Interviewer: The target is shikimate kinase from Hyphomicrobiales: MTATPHPDERRAGVQEDGAASAPASQAAAVRANLGSRSIVLVGMMGAGKTSVGRRLAQALELPFFDADAEIEARAGMTIPELFEKHGEPYFRAGEARVIASLLGQGPQVLATGGGAWMNPDTRARIAEAGLSVWLKADIDVLLRRVRKRNNRPLLASGDPEATLRALVETRYPVYALADLTILSRDAPHDHVVADLIEGLHAKLAPGAPLENLT

The starting minibinder is: MLDFEKMSEAELRKYLRKMRIHLLKYLEENDDENLDIAEFLVEFLRDALTSPEFDRKIYISAAKLYEEFLEEIQ

Predicted starting complex, target first:
């Protein structure tokens, strides 16, 4: 008898799990391995958090929530009205509470406003109950999305562009703290969704070492 | 064509809030190539309208970008 592997080793080492391999879909594997965690999209304005996030949720058969939409629904007013009436500290505290509440509801795709990730308490809560994904768009991609169709320079040649560049400098180091970074490249949204699913699949693979996820 | 340079701060804020509401509805009801600009403008307006200080140049730039968006979707 060639050294018959331990019965435990055979079961642990060789498993063609029909549930895991059939349908052989990366999306199904992501959903199965996600557990109760939320996939939380962070990133700059124009990165596609809502449009790509909604398509990702559909592909994963998960609910989609937009934190800003939830804030407005719960407040009964728009975010600018809320800010104008109550001020920034009140708004930021409410934003953090809404995100924390959503994270408690189980698996979902959650899009966040660009500034929400800047709050370290919010980052800590996301780390506890979710998997953060930086949907990263390079500045030239963001600028192309605002200039599309007419090749016109941005008005005042810099007011929106200067704002974006300043935000990139201050925010990108903080977005980099996310668990996973996926490029929101200049491509159809379905291609970006495929990239997200592939990255999530690799990140959530059973037994995956951290070094393989770089 | 509105003359944003002559609008008061209150008029600009009111116009930008209405723009943001329209853009949010557009994002919910459409799935076309204009979603990228619409999503950008929604978030840009959110940041502009939730800043502690009024920046007239930013408000006017946002209003002009919105007019470009309207031309694109017609």
């Amino acid at each position: 008898m060639t050294a018959t592997p331990h019965p435990d080793e055979r079961r642990a080492g060789v498993q063609e799990d029909g549930a895991a391999s059939a349908p052989a879909s990366q999306a199904a594997a992501v959903r199965a391995n996600l557990g109760s965690r939320s996939i939380v999209l962070v990133g700059m304005m124009g990165a596609g958090k809502t449009s790509v996030g909604r398509r990702l949720a559909q592909a994963l058969e998960l609910p989609f929530f937009d934190a800003d939409a939830e804030i407005e629904a719960r407040a009964g007013m728009t975010i600018p009205e809320l800010f104008e009436k109550h001020g920034e500290p009140y708004f930021r505290a409410g934003e953090a509470r809404v995100i924390a509440s959503l994270l408690g509801q189980g698996p979902q795709v959650l899009a966040t406003g660009g500034g929400a990730w800047m709050n370290p308490d919010t980052r800590a809560r996301i780390a506890e109950a979710g998997l953060s994904v930086w949907l990263k768009a390079d500045i030239d991609v963001l600028l192309r999305r605002v200039r599309k169709r007419n090749n016109r320079p941005l008005l005042a040649s810099g007011d929106p562009e200067a704002t974006l560049r300043a935000l990139v400098e201050t925010r990108y180091p903080v977005y980099a703290l996310a668990d996973l970074t996926i490029l929101s490249r200049d491509a159809p949204h379905d291609h970006v969704v495929a990239d997200l699913i592939e990255g999530l699949h690799a990140k959530l693979a059973p037994g995956a070492p951290l070094e393989n996820l770089t | 064509m509105l003359d944003f340079e002559k609008m008061s701060e209150a008029e600009l804020r009111k116009y930008l809030r209405k723009m943001r509401i329209h853009l949010l509805k557009y994002l919910e009801e459409n799935d076309d190539e204009n979603l990228d600009i619409a999503e950008f403008l929604v978030e840009f307006l959110r940041d502009a309208l939730t800043s502690p200080e009024f920046d007239r140049k930013i408000y006017i730039s946002a209003a002009k970008l919105y007019e470009e968006f309207l031309e694109e979707i017609q």

Designer: All structures and binding outcomes here are computed predictions, not measurements.

Interviewer: The binder's S61, in helix 3, rests against target P160. Does S61→E strengthen the binder's hold on the target?

Designer: No, predicted binding gets weaker. The glutamate only grazes target L154 and L155, and binder L65 also loses contact with P160. A longer, charged side chain probably keeps this helix from settling closely.

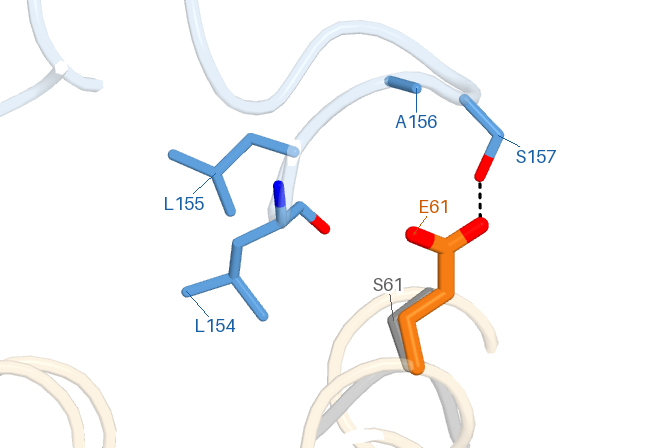
S61→E near target L154, L155, A156 and S157, with the old binder overlaid on the new pose, the old side chain gray, the new one orange and target residues blue. Only one of the repeated predictions is pictured each time, with dashes for its possible hydrogen bonds; some don't hold up in repeat predictions, and the text doesn't count them.

Interviewer: Binder T50, in helix 2, lies against target F83. True or false: T50→R strengthens binding.

Designer: False; predicted binding gets much weaker. The mutant cannot be placed reliably on the target, so its contacts are unknown. Arginine may be too long and too charged for this spot beside an aromatic ring.

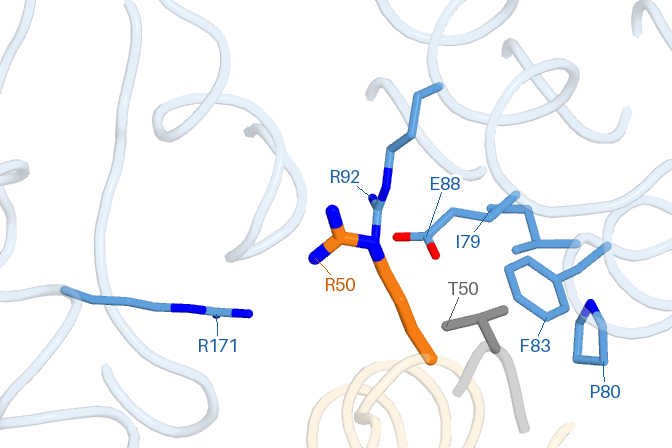
T50→R overlaid on the earlier design's pose, near target F83, E88, R92 and R171.

Interviewer: Binder I37, also in helix 2, touches target V146. Would you expect I37→K to help the binder engage?

Designer: Yes, it is predicted to help, and this mutant becomes the incumbent, the design that carries forward. The lysine only brushes target R145 and V146, so the contacts don't explain the gain.

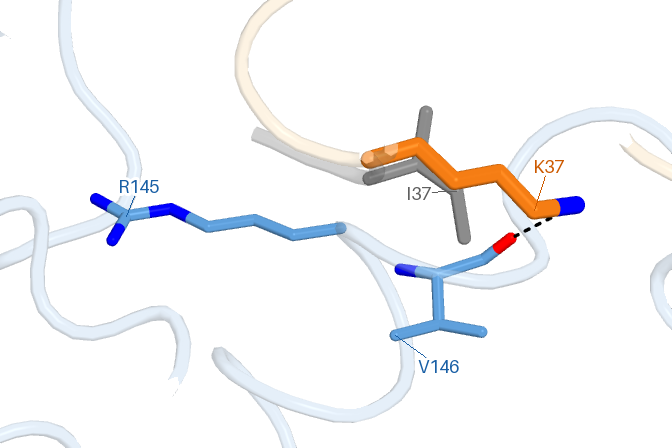
I37→K beside target R145 and V146.

Interviewer: In helix 1, binder R17 leans on target P80 and forms a salt bridge with target E84. Rate R17→V for binding.

Designer: Beneficial, by the prediction, so it joins I37→K in the incumbent. Valine keeps the P80 contact, while binder R13 now bridges to E84 and hydrogen-bonds to the P80 backbone. Shortening one side chain seems to let the arginine a helical turn away take over.

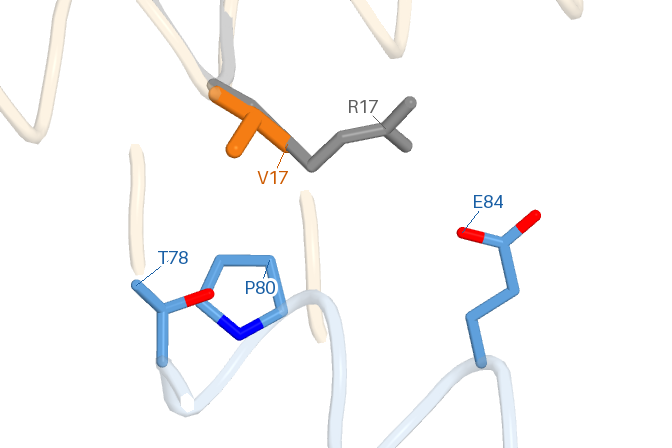
R17→V beside target T78, P80 and E84.

Interviewer: With binder R13 holding target E84 and the P80 backbone, what's the binding outcome of R13→I?

Designer: A large predicted reduction. Isoleucine still touches E84 but can form neither the salt bridge nor the hydrogen bond, which likely accounts for the drop. Binder V17 gains contact with target E81, but binder I21 and P52 part from target T78 and E88.

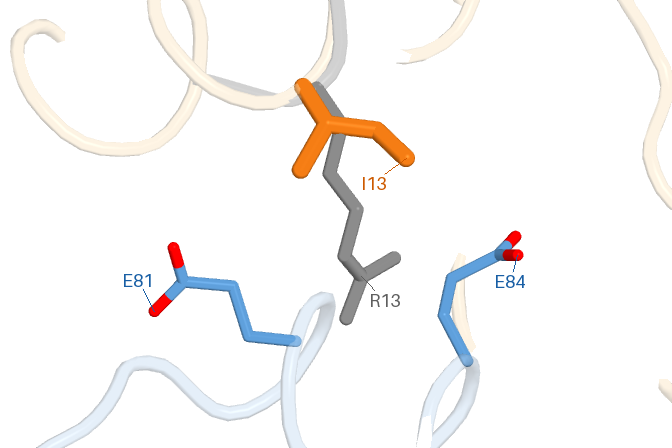
R13→I near target E81 and E84, with the old binder overlaid on the new pose.

Interviewer: Binder L24, in helix 1, only just reaches target E72. Does L24→F tighten the hold?

Designer: No, modelled binding weakens. The ring meets target D66, D68, A69 and E72, and binder R20 gains a salt bridge to D68. However, binder F40, D47 and T50 lose contact with target G46, M45 and F91, respectively. Extra bulk against this acidic patch may shift helix 2 out of place.

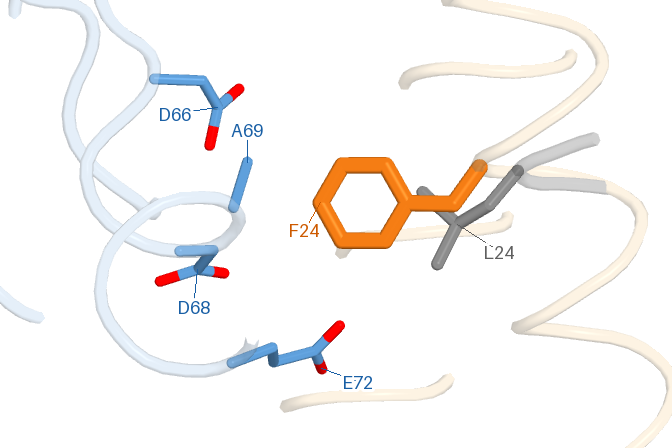
L24→F beside target D66, D68, A69 and E72.

Interviewer: Binder S61 still sits against target P160. True or false: S61→R strengthens binding.

Designer: False; computed binding falls sharply. Arginine contacts target D159 and P160 and hydrogen-bonds to T163, but binder F44 loses its own contact with P160. As with glutamate, a long side chain here appears to cost a neighbour its hydrophobic contact.

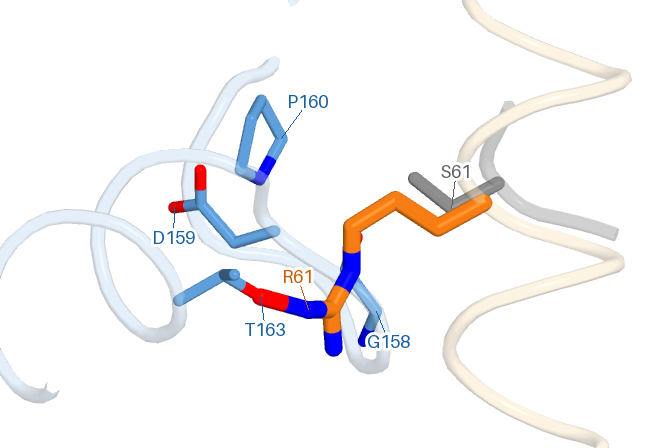
S61→R beside target G158, D159, P160 and T163.

Interviewer: Binder E72, near the end of helix 3, skims target R149. Would you expect E72→L to help engagement?

Designer: No, it is predicted to hinder engagement badly, although leucine does settle against R149. An acidic side chain may suit this basic stretch of the target even without close contact, and leucine gives up that attraction.

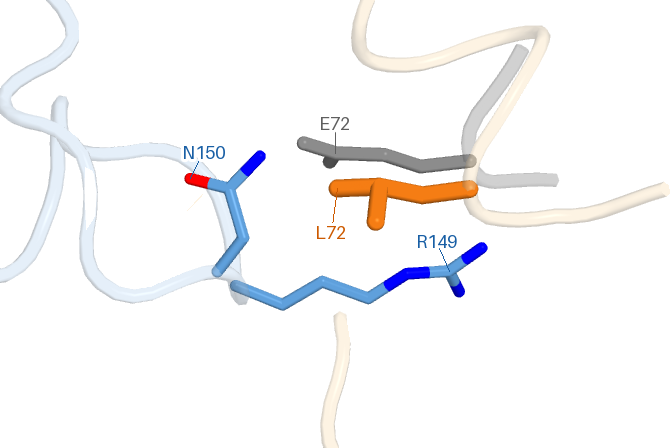
E72→L beside target R149 and N150.

Interviewer: In helix 2, binder D36 hydrogen-bonds to target H189. How do you rate D36→S?

Designer: Most likely harmful, going by the prediction. Serine touches target R145, but the bond to H189 is gone. It probably lacks the reach and negative charge that suit a site between histidine and arginine.

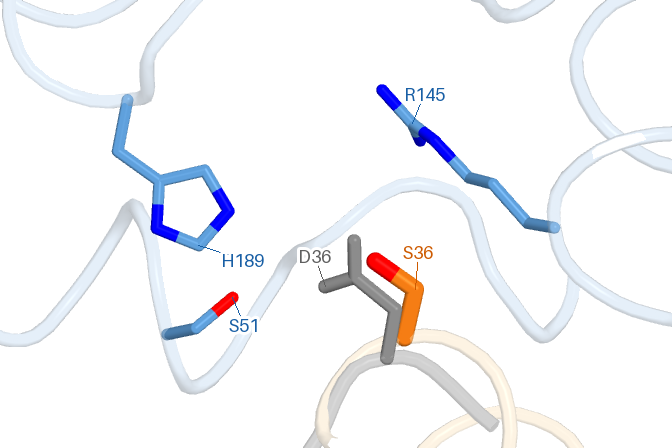
D36→S beside target S51, R145 and H189.

Interviewer: Starting again from that aspartate and its bond to target H189, what's the outcome of D36→I?

Designer: A reduction in predicted binding. Isoleucine lies against target R145 and H189 without a hydrogen bond, and binder T50 loses target F91. Neither a small polar residue nor a hydrophobic one matches aspartate, which suggests the carboxylate matters.

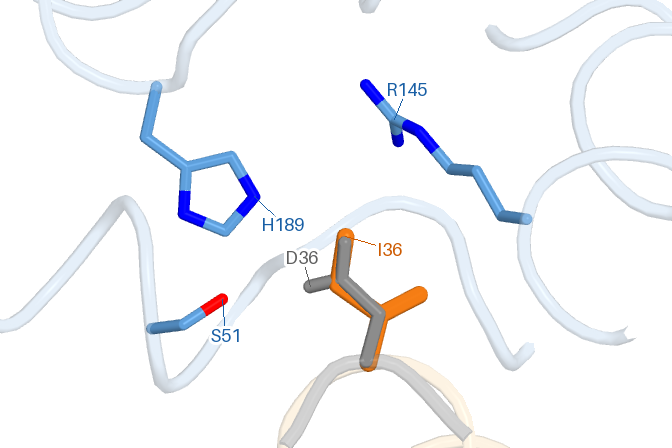
D36→I beside target S51, R145 and H189.

Interviewer: Further along helix 2, binder D47 touches target M45 and forms a salt bridge with target R171. Does D47→S strengthen the hold?

Designer: No, binding is expected to weaken. Serine loses the bridge and hardly reaches M45, while binder T50 lets go of target F91 and the R92 backbone. The charge pair may anchor this end of the helix.

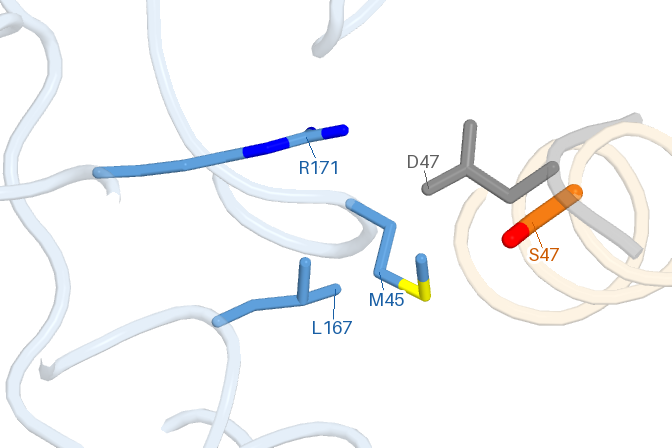
D47→S beside target M45, L167 and R171.

Interviewer: Binder E39, in helix 2, nestles against target G48 and T50, hydrogen-bonding to the target's T50 and S51 backbone and S51 side chain. True or false: E39→W strengthens binding.

Designer: False; predicted binding is far weaker, and no trustworthy bound arrangement emerges. Backbone amides at the start of a helix, as in this part of the target, are natural partners for a carboxylate. Tryptophan cannot accept those bonds and is probably too bulky as well.

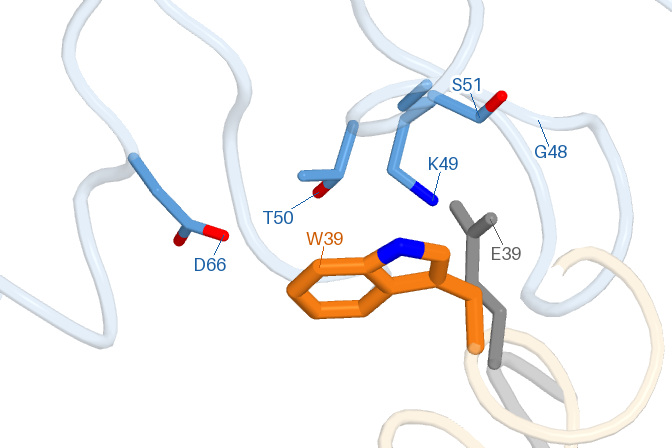
E39→W near target G48, K49, T50, S51 and D66.

Interviewer: Binder F44, in helix 2, sits among target M45, P160 and T163. Would you expect F44→Y to help?

Designer: Yes, the prediction says it should, and the incumbent now includes it. Tyrosine keeps the same partners. Meanwhile binder F40 reaches P160, binder E43 hydrogen-bonds to the target's G46 backbone, and binder K64 meets target G158. The new hydroxyl shows no hydrogen bond to the target, so the gain may come from subtly better seating.

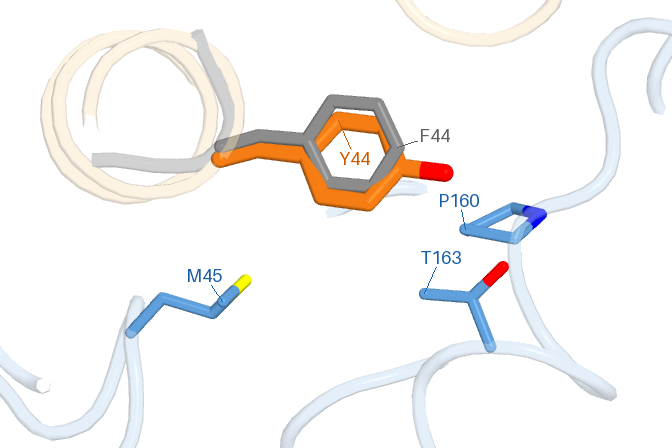
F44→Y beside target M45, P160 and T163.

Interviewer: The binder's S51, in the loop after helix 2, makes glancing contact with target F83. Rate S51→M.

Designer: Harmful, as modelled. Methionine does no more than graze F83 either, while binder E43 loses its bond to target G46 and binder E68 leaves target K148. The added length seems to buy nothing locally while disturbing the fit elsewhere.

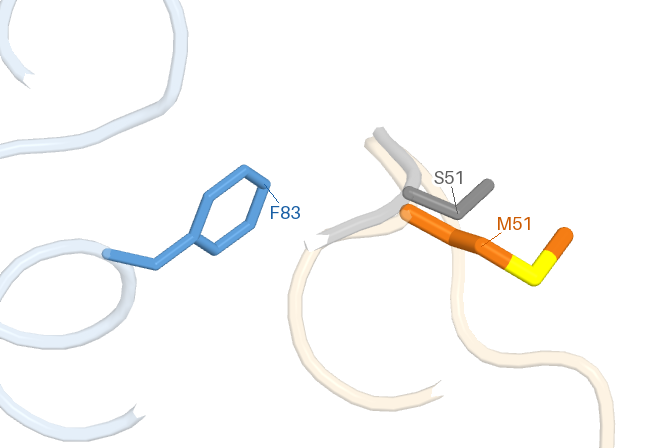
S51→M beside target F83.

Interviewer: In the present incumbent, binder S61 touches target G158 and hydrogen-bonds to its backbone. What's the outcome of S61→E in this setting?

Designer: A large reduction in computed binding. Glutamate contacts target G158 and D159 and bonds to T163, but the backbone bond disappears. So do the links from binder F40, E43 and K64 to target P160, G46 and S157. Again, this target loop appears to need a small residue opposite it.

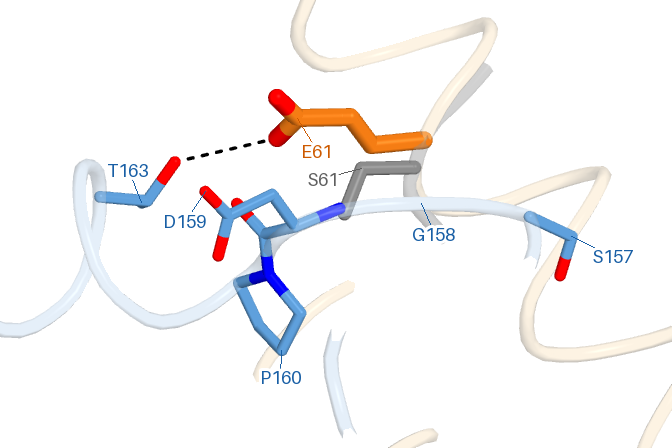
S61→E beside target S157, G158, D159, P160 and T163.

Interviewer: Binder R13 still pairs with target E84 and bonds to the P80 backbone. Does R13→Y strengthen the hold?

Designer: No, predicted binding gets much weaker. The ring lies against P80 and E84 with neither polar interaction, and binder K64 loses target S157 and G158. Together with isoleucine, this suggests that filling the space cannot replace arginine's charge and hydrogen bonding.

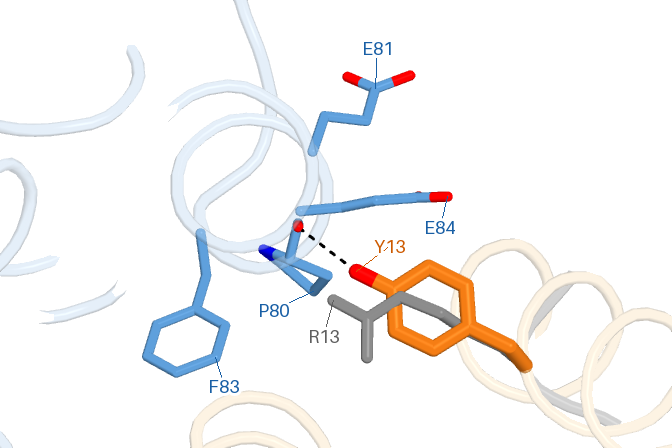
R13→Y beside target P80, E81, F83 and E84.

Interviewer: Binder D31, in the loop before helix 2, forms a salt bridge with target R55. True or false: D31→N strengthens binding.

Designer: False; predicted binding is essentially unchanged, and the incumbent stays. Asparagine finds no stable partner, binder E43 loses its bond to target G46, and binder E68 leaves target K148 and L154. A loop salt bridge may be worth little, though the contacts don't explain why the other losses are tolerated.

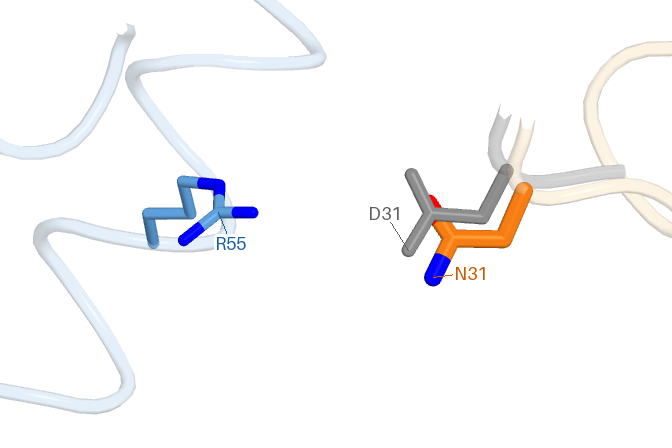
D31→N beside target R55.

Interviewer: Which design comes out best overall?

Designer: The one carrying R17→V/I37→K/F44→Y, which is predicted to bind far better than the start and has a confidently modelled interface: MLDFEKMSEAELRKYLVKMRIHLLKYLEENDDENLDKAEFLVEYLRDALTSPEFDRKIYISAAKLYEEFLEEIQ

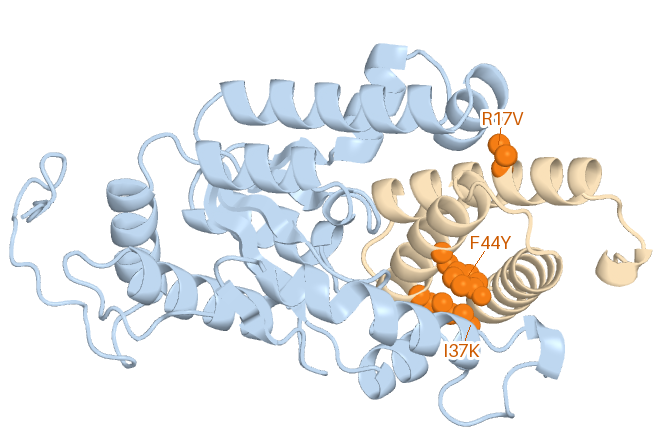
The whole final complex, with the target pale blue, the binder pale orange and the side chains of R17→V/I37→K/F44→Y as orange spheres.

Interviewer: What does this target want from a binder?

Designer: The predictions favor a helix 2 with acidic side chains around an aromatic centre. Binder D36 faces target R145 and H189, binder E39 meets the target backbone from K49 to S51, and binder D47 pairs with target R171. Binder F40 and Y44 cover target M45 and P160, with tyrosine preferred over phenylalanine at 44. Lysine is favored over isoleucine at 37, and bonds to the target's V146 backbone in the final model. Binder E43 bridges to target K49, and binder R46 to target D68 and E95, though no mutant tests those positions or F40.

On the flanking helices, the predictions favor arginine at binder position 13 for target E84, a compact valine at 17, a small serine at 61 and glutamate over leucine at 72. They argue against long charged residues at 50 and 61, added bulk at 24, 39 and 51, and trading a well-placed charge for hydrophobic contact.